# Substitutions in a minibinder against a RimJ/RimL-family acetyltransferase

The target is a RimJ/RimL-family protein N-acetyltransferase from Alphaproteobacteria.

Target sequence: MVSRLETDRLVLREWRDEDRPAFAAMNTDPEVMRYFPALLTEEQSNALVDRITGHFLEHGFGLWALEEKESGEFFGFTGFQTCPPHYPLTGELEIGWRLARTHWRRGLAFEAASACLDWIWANSEWPRIVSFTAEINEPSWRLMAKLGLEIRPELAFDHPALKENSPLRRHVVYAKDRPQ

Starting binder sequence: MSSIERRYRFLEEFFGEEELKELLREMMRANGDIIDNDEEFEENRDEYMKYLWYYFMHLFLSPH

The predicted pose of the binder on its target:
């Protein structure tokens, strides 16, 4: 299936075992993980990579590893994942991202996610794409809006893996319908 | 150790035993299951641990 996308500055590629240490380091950065309930151990970070690579095996697309062309440096992921069964948004396709702090504020997430959206419209029949995050994660939902997704208040939900008193529990949902 | 046993151990270590039990009871109630005692809780525990694992892994892949 698809193993690679390219933009002006980036390669979106399959994950390599060599990416795991850098990804684990990102998942111990308190600023990267600010809107998640914990920092991750190396074992927990590797479990996320296993889930990502499993998604590629099953679907032929997923959360691509991000590589900067100029440096060859891995710095995160962007792409798609299907929502799990019995989940508030079961059956939807979510676009998401995670970038190392060293690569923030350079327009790289927007560049990569824009390419992903162009790709999914051209290479699938998905009728819409969603993206969702904790309500307090303003940087991420501002990016959703910049990408042209619109807020869907009727789809907002409380995340089932967070306790009722968690400040992260309420999730906002943005969506974009397939262009006509 | 099987991959399922590793997942359950991970969740138990991450949440702590009492917090995990509370979360599972909340999920059971939200799904309409009536859990009146420890025996009924244990009968449903494995199913809800599987749901929780799927949701937990998805949470940590949310955009940021």
């Amino acid at each position: 299936m698809v193993s690679r996308l390219e933009t002006d500055r980036l390669v979106l590629r399959e994950w390599r075992d060599e990416d795991r240490p850098a990804f684990a380091a990102m998942n111990t950065d308190p600023e990267v993980m600010r809107y998640f309930p914990a920092l991750l151990t190396e074992e927990q970070s590797n479990a996320l990579v296993d889930r990502i690579t499993g998604h590629f095996l099953e679907h032929g697309f997923g959360l691509w590893a991000l590589e900067e062309k100029e440096s060859g440096e891995f710095f995160g992921f962007t792409g798609f994942q299907t929502c799990p069964p019995h989940y508030p948004l079961t059956g939807e396709l979510e676009i998401g991202w995670r970038l190392a702090r060293t690569h923030w504020r350079r327009g790289l997430a927007f560049e990569a996610a824009s390419a992903c959206l162009d790709w999914i419209w051209a290479n699938s029949e998905w009728p819409r794409i969603v993206s969702f995050t904790a309500e307090i994660n303003e940087p991420s939902w501002r990016l959703m809006a910049k990408l042209g997704l619109e807020i869907r208040p009727e789809l907002a939900f409380d995340h089932p893996a967070l306790k009722e008193n968690s400040p992260l529990r309420r999730h906002v949902v943005y969506a974009k319908d397939r262009p006509q | 150790m099987s991959s399922i046993e590793r997942r359950y151990r991970f969740l138990e270590e991450f949440f702590g035993e009492e917090e995990l039990k509370e979360l599972l009871r909340e999920m059971m109630r939200a799904n309409g299951d009536i859990i009146d005692n420890d025996e009924e809780f244990e009968e449903n525990r494995d199913e809800y641990m599987k749901y929780l694992w799927y949701y937990f892994m998805h949470l940590f892949l949310s955009p940021h």

All structures and binding changes described here are computational predictions rather than experimental observations.

## Y51H + L59P

In the binder's third helix, Y51 rests on target H86, and L59 lies against target P37, H159 and L162. Relative to the starting design, our template, the predicted effect is strongly negative. The candidate cannot be placed reliably on the target. Proline lacks a backbone NH and probably disrupts the helix, although Y51H may contribute.

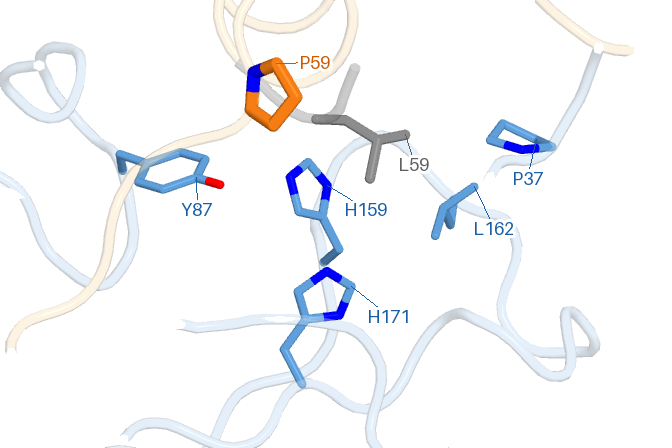
L59P overlaid on the template's pose near target P37, H159 and L162, with the old side chain gray, the new one orange and target residues blue. Throughout, dashed lines are the polar contacts of just the one model drawn; the text goes by what most predictions agree on, which may be fewer bonds.

## Y51K + L52F

Binder Y51 again changes beside target H86, along with its neighbor L52, which touches target A161. The predicted effect is positive. K51 only grazes H86, while F52 keeps the A161 contact and binder F56 now meets target P37. The larger ring may cover the loop around A161 better, but the two contributions cannot be separated. This candidate becomes the template.

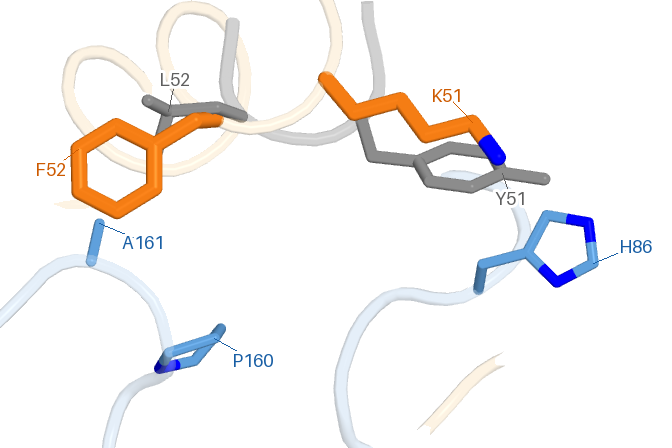
Y51K and L52F with target H86, P160 and A161.

## R6F + L23D

Binder R6, in the first helix, forms a salt bridge with target E43; L23, in the second, brushes target P160, L162 and R169. Here the predicted effect is strongly negative. F6 touches E43 but cannot pair with its charge. D23 gains a salt bridge to target K163, while binder E26 loses one to R169. The new pair apparently cannot repay these losses.

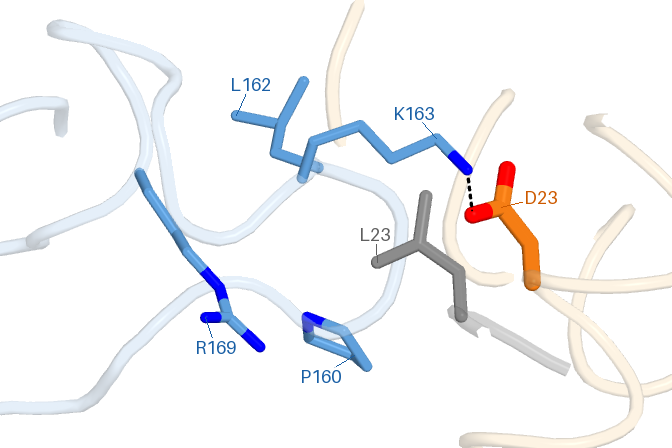
L23D with target P160, L162, K163 and R169.

## H58Y + S62P

Binder H58, in the third helix, sits against target Q81 and Y87. In the tail, S62 touches target F36 and makes a backbone hydrogen bond to R98. The pair has a large negative predicted effect, and no dependable pose emerges. Tyrosine may crowd the histidine's site, or proline may restrict the tail's backbone.

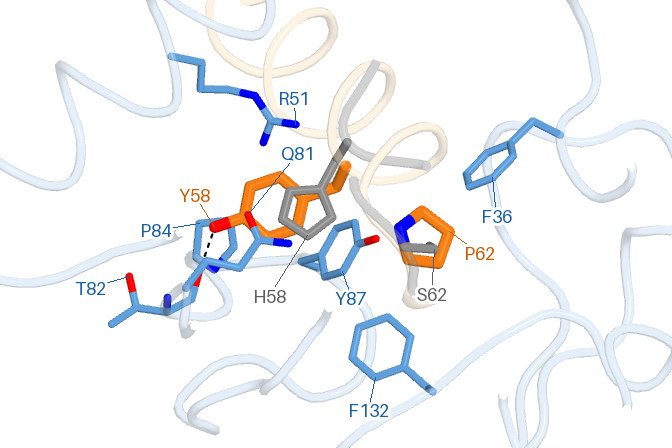
H58Y and S62P with target F36, Q81 and Y87.

## R6Q + F60I

Binder R6 pairs with target E43, and F60, late in the third helix, spreads across target M33, F36, P37, A38 and L40. The predicted effect is sharply negative. Q6 finds no stable partner. I60 keeps the backbone hydrogen bond to target R98 but trades the whole nonpolar patch for L48. Lost charge pairing and lost aromatic coverage are both plausible causes.

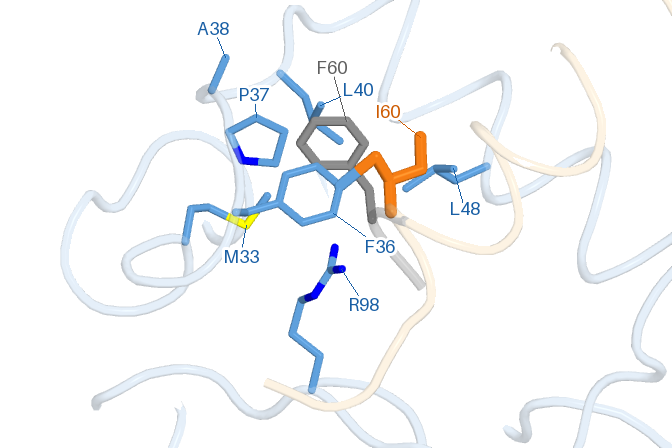
F60I with target M33, F36, P37, L40 and L48.

## L23D + L61V

Binder L23 lightly touches target P160, L162 and R169, while L61, ending the third helix, nestles among target L48, I52, L63, F77 and Q81. The model predicts a strongly negative effect and leaves the pose uncertain. Valine may be too short for this pocket, but L23D, now in two unfavorable pairs, is also suspect.

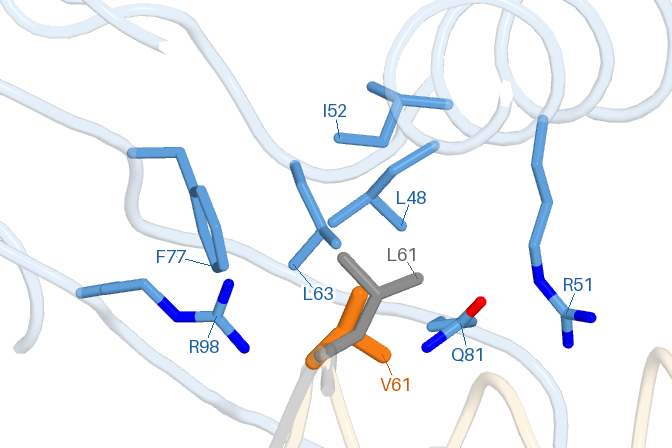
L61V with target L48, I52, L63 and F77.

## L59F + L61M

Both binder leucines make largely nonpolar contacts: L59 with target P37, H159 and L162, and L61 with the pocket around target L63 and F77. The predicted effect is markedly negative, with no trustworthy pose. Since both replacements are hydrophobic, shape probably matters at one or both sites.

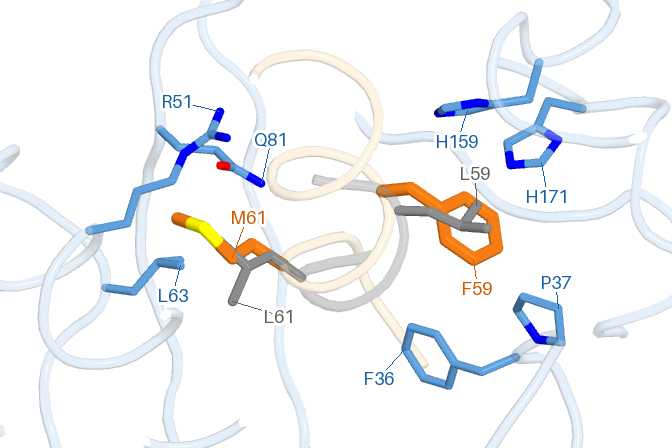
L59F and L61M with target P37, L63, Q81 and H159.

## F14L + F15Y

In the binder's first helix, F14 touches target P37 and F15 lies against target K163. Together the substitutions have a positive predicted effect. L14 shifts to target A38, and Y15 retains K163 while hydrogen bonding to the backbone of target A161. Tyrosine's hydroxyl may help anchor that loop, though neither substitution is tested alone. Both enter the template.

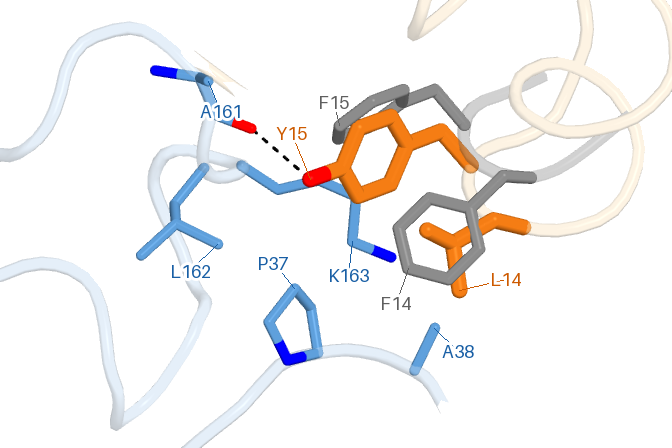
F14L and F15Y with target P37, A38, A161 and K163.

## L14E + Y54W

Binder L14 contacts target A38. Y54, in the third helix, lies against target R51 and P84 and makes a backbone hydrogen bond to R51. The predicted effect is negative. W54 preserves these contacts, but E14 only skims target P37, A38 and K163. A carboxylate may suit this mostly nonpolar spot poorly, although tryptophan's bulk could also carry a cost.

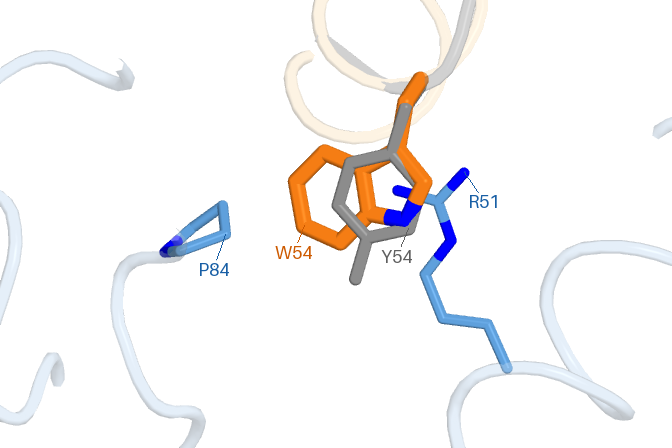
Y54W with target R51 and P84.

## Y55V + P63S

Binder Y55, in the third helix, touches target P84 and Y87 and hydrogen bonds to the backbone of P85 and H86. The tail's P63 rests on target G96, W97 and M144, with backbone hydrogen bonds to T133, N137 and S140. For this pair, the predicted effect is positive.

V55 keeps only Y87. S63 retains W97 and T133 and adds hydrogen bonds to target S131 and the backbone of I95, while binder S62 gains one to target E94. A more flexible, polar tail may fit these strands better, though V55 could share the credit. This candidate is the new template.

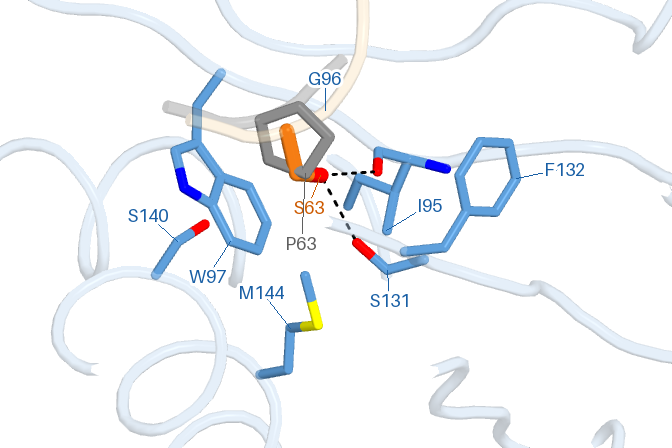
P63S with target I95, G96, W97 and S131.

## Y54D + F60L

Binder Y54 lies against target R51 and P84, and F60 covers target M33, F36, P37 and L40. The predicted effect comes out negative. D54 forms a salt bridge with R51 but gives up P84. L60 keeps P37 and L40 and reaches target L48, yet leaves M33 and F36. The salt bridge seemingly cannot replace the surface covered by two rings.

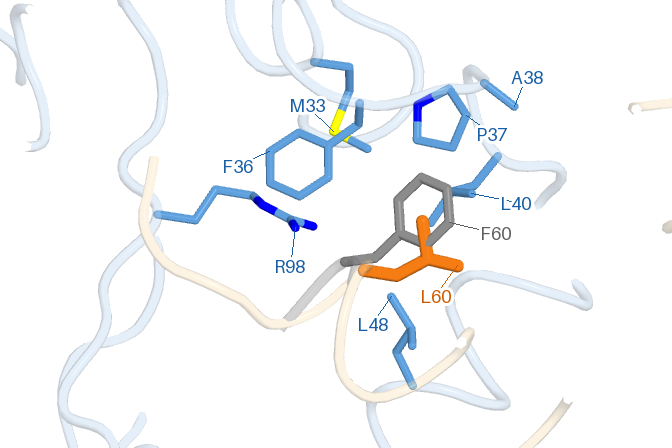
F60L with target M33, F36, P37, L40 and L48.

## Y54E + F60L

The same binder rings change, Y54 beside target R51 and P84, and F60 on the patch around target F36. This time the predicted effect is strongly negative. E54 also pairs with R51, and L60 touches target F36, L40 and L48. Only position 54 differs from the previous candidate, so glutamate fares worse than aspartate alongside L60; the contacts do not clearly explain why.

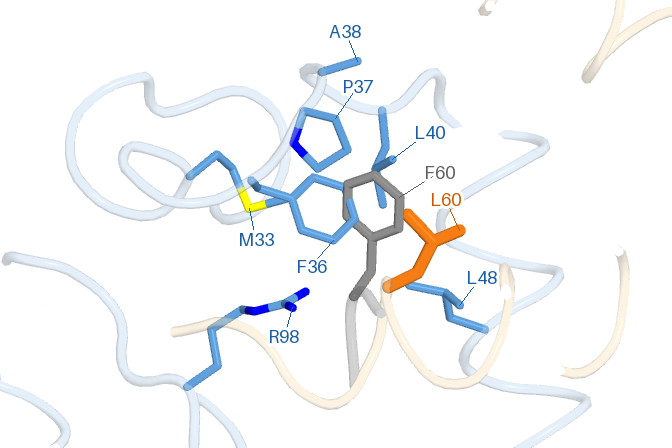
F60L with target F36, P37, L40 and L48.

## M57T + H64S

Binder M57, in the third helix, lies on target Q44 and L48. The terminal H64 touches target Y35 and F36 and shares a backbone hydrogen bond with W97. A large negative effect is predicted. T57 exchanges its packing for a hydrogen bond to target R51. S64 loses Y35 but adds hydrogen bonds to target R98 and N137. These polar gains probably fail to offset the lost packing.

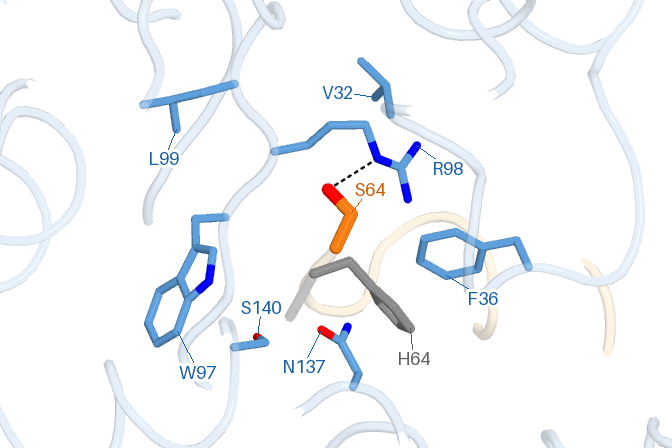
H64S with target F36, W97, R98 and N137.

## E26Q + M57S

Binder E26, in the second helix, forms a salt bridge with target R169 near the like-charged E164, while M57 contacts target Q44 and L48. The predicted effect is again strongly negative. Q26 removes attraction and repulsion alike, hardly touching either residue. S57, like threonine, hydrogen bonds to target R51 and abandons L48, suggesting that this position needs a longer, nonpolar side chain.

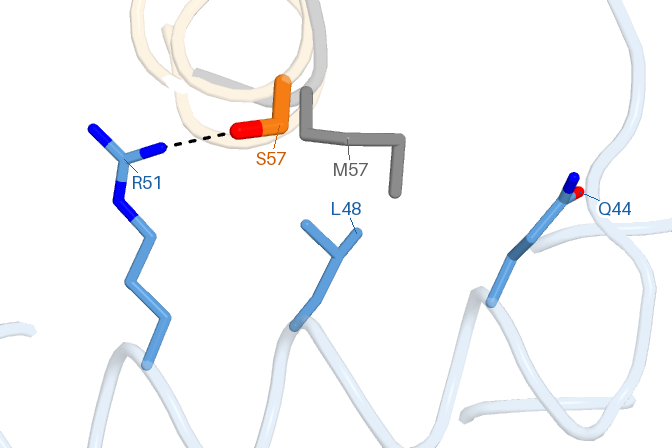
M57S with target Q44, L48 and R51.

## Y54W + L59W

Binder Y54 contacts target R51 and P84, and L59 sits among target F36, P37, H159 and L162. The predicted effect is large and negative. W54 loses the backbone hydrogen bond to R51. W59 additionally reaches target A161 and H171, but binder F52 loses A161, and Y15 and L23 lose target K163. The bulky ring may displace this loop, consistent with a site that prefers leucine's size and shape.

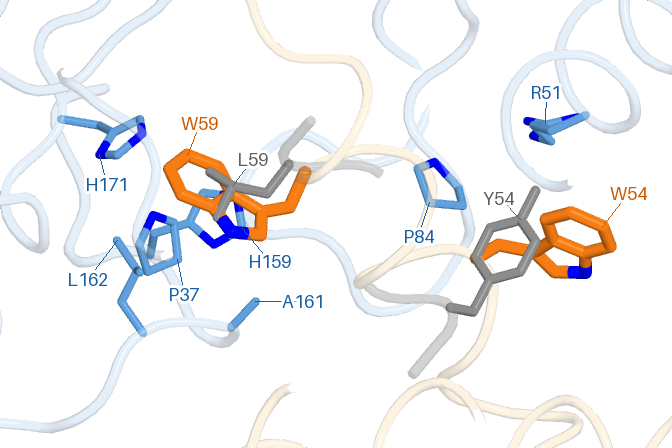
Y54W and L59W with target P37, R51, P84, H159 and H171.

## The resulting design

The best design carries F14L + F15Y + Y51K + L52F + Y55V + P63S. Its predicted binding is much better than that of the starting design, and its interface is modelled with confidence.

Final binder sequence: MSSIERRYRFLEELYGEEELKELLREMMRANGDIIDNDEEFEENRDEYMKKFWYVFMHLFLSSH

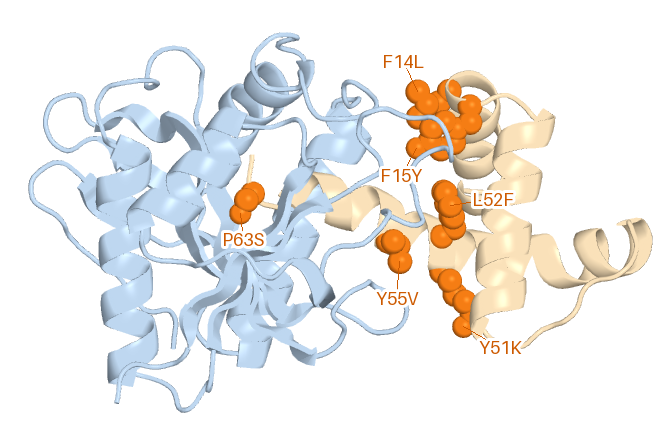
The final complex, with the target pale blue, the binder pale orange and side chains that differ from the start as orange spheres.

## What this target wants

The predictions favor a largely nonpolar core on the binder's third helix: methionine at 57 against target L48, leucine at 59 beside P37 and L162, phenylalanine at 60 over M33 and F36, and leucine at 61 in the pocket around L63 and F77. They also favor keeping binder Y54 and H58 near target P84, and a tail whose S62, S63 and H64 hydrogen bond to the target's strands.

Around this core, the favored design places binder L14 on target A38, Y15 and F52 at A161, and K51 and V55 at H86 and Y87. It retains salt bridges from binder R6 and E26 to target E43 and R169.

Substitutions come in pairs here, so individual preferences remain inferences. The predictions discourage proline or large rings at binder position 59, short polar residues at 57, aliphatic replacements at 60, and acids at 14, 23 or 54. A new salt bridge or hydrogen bond is generally not predicted to pay off when it costs core packing.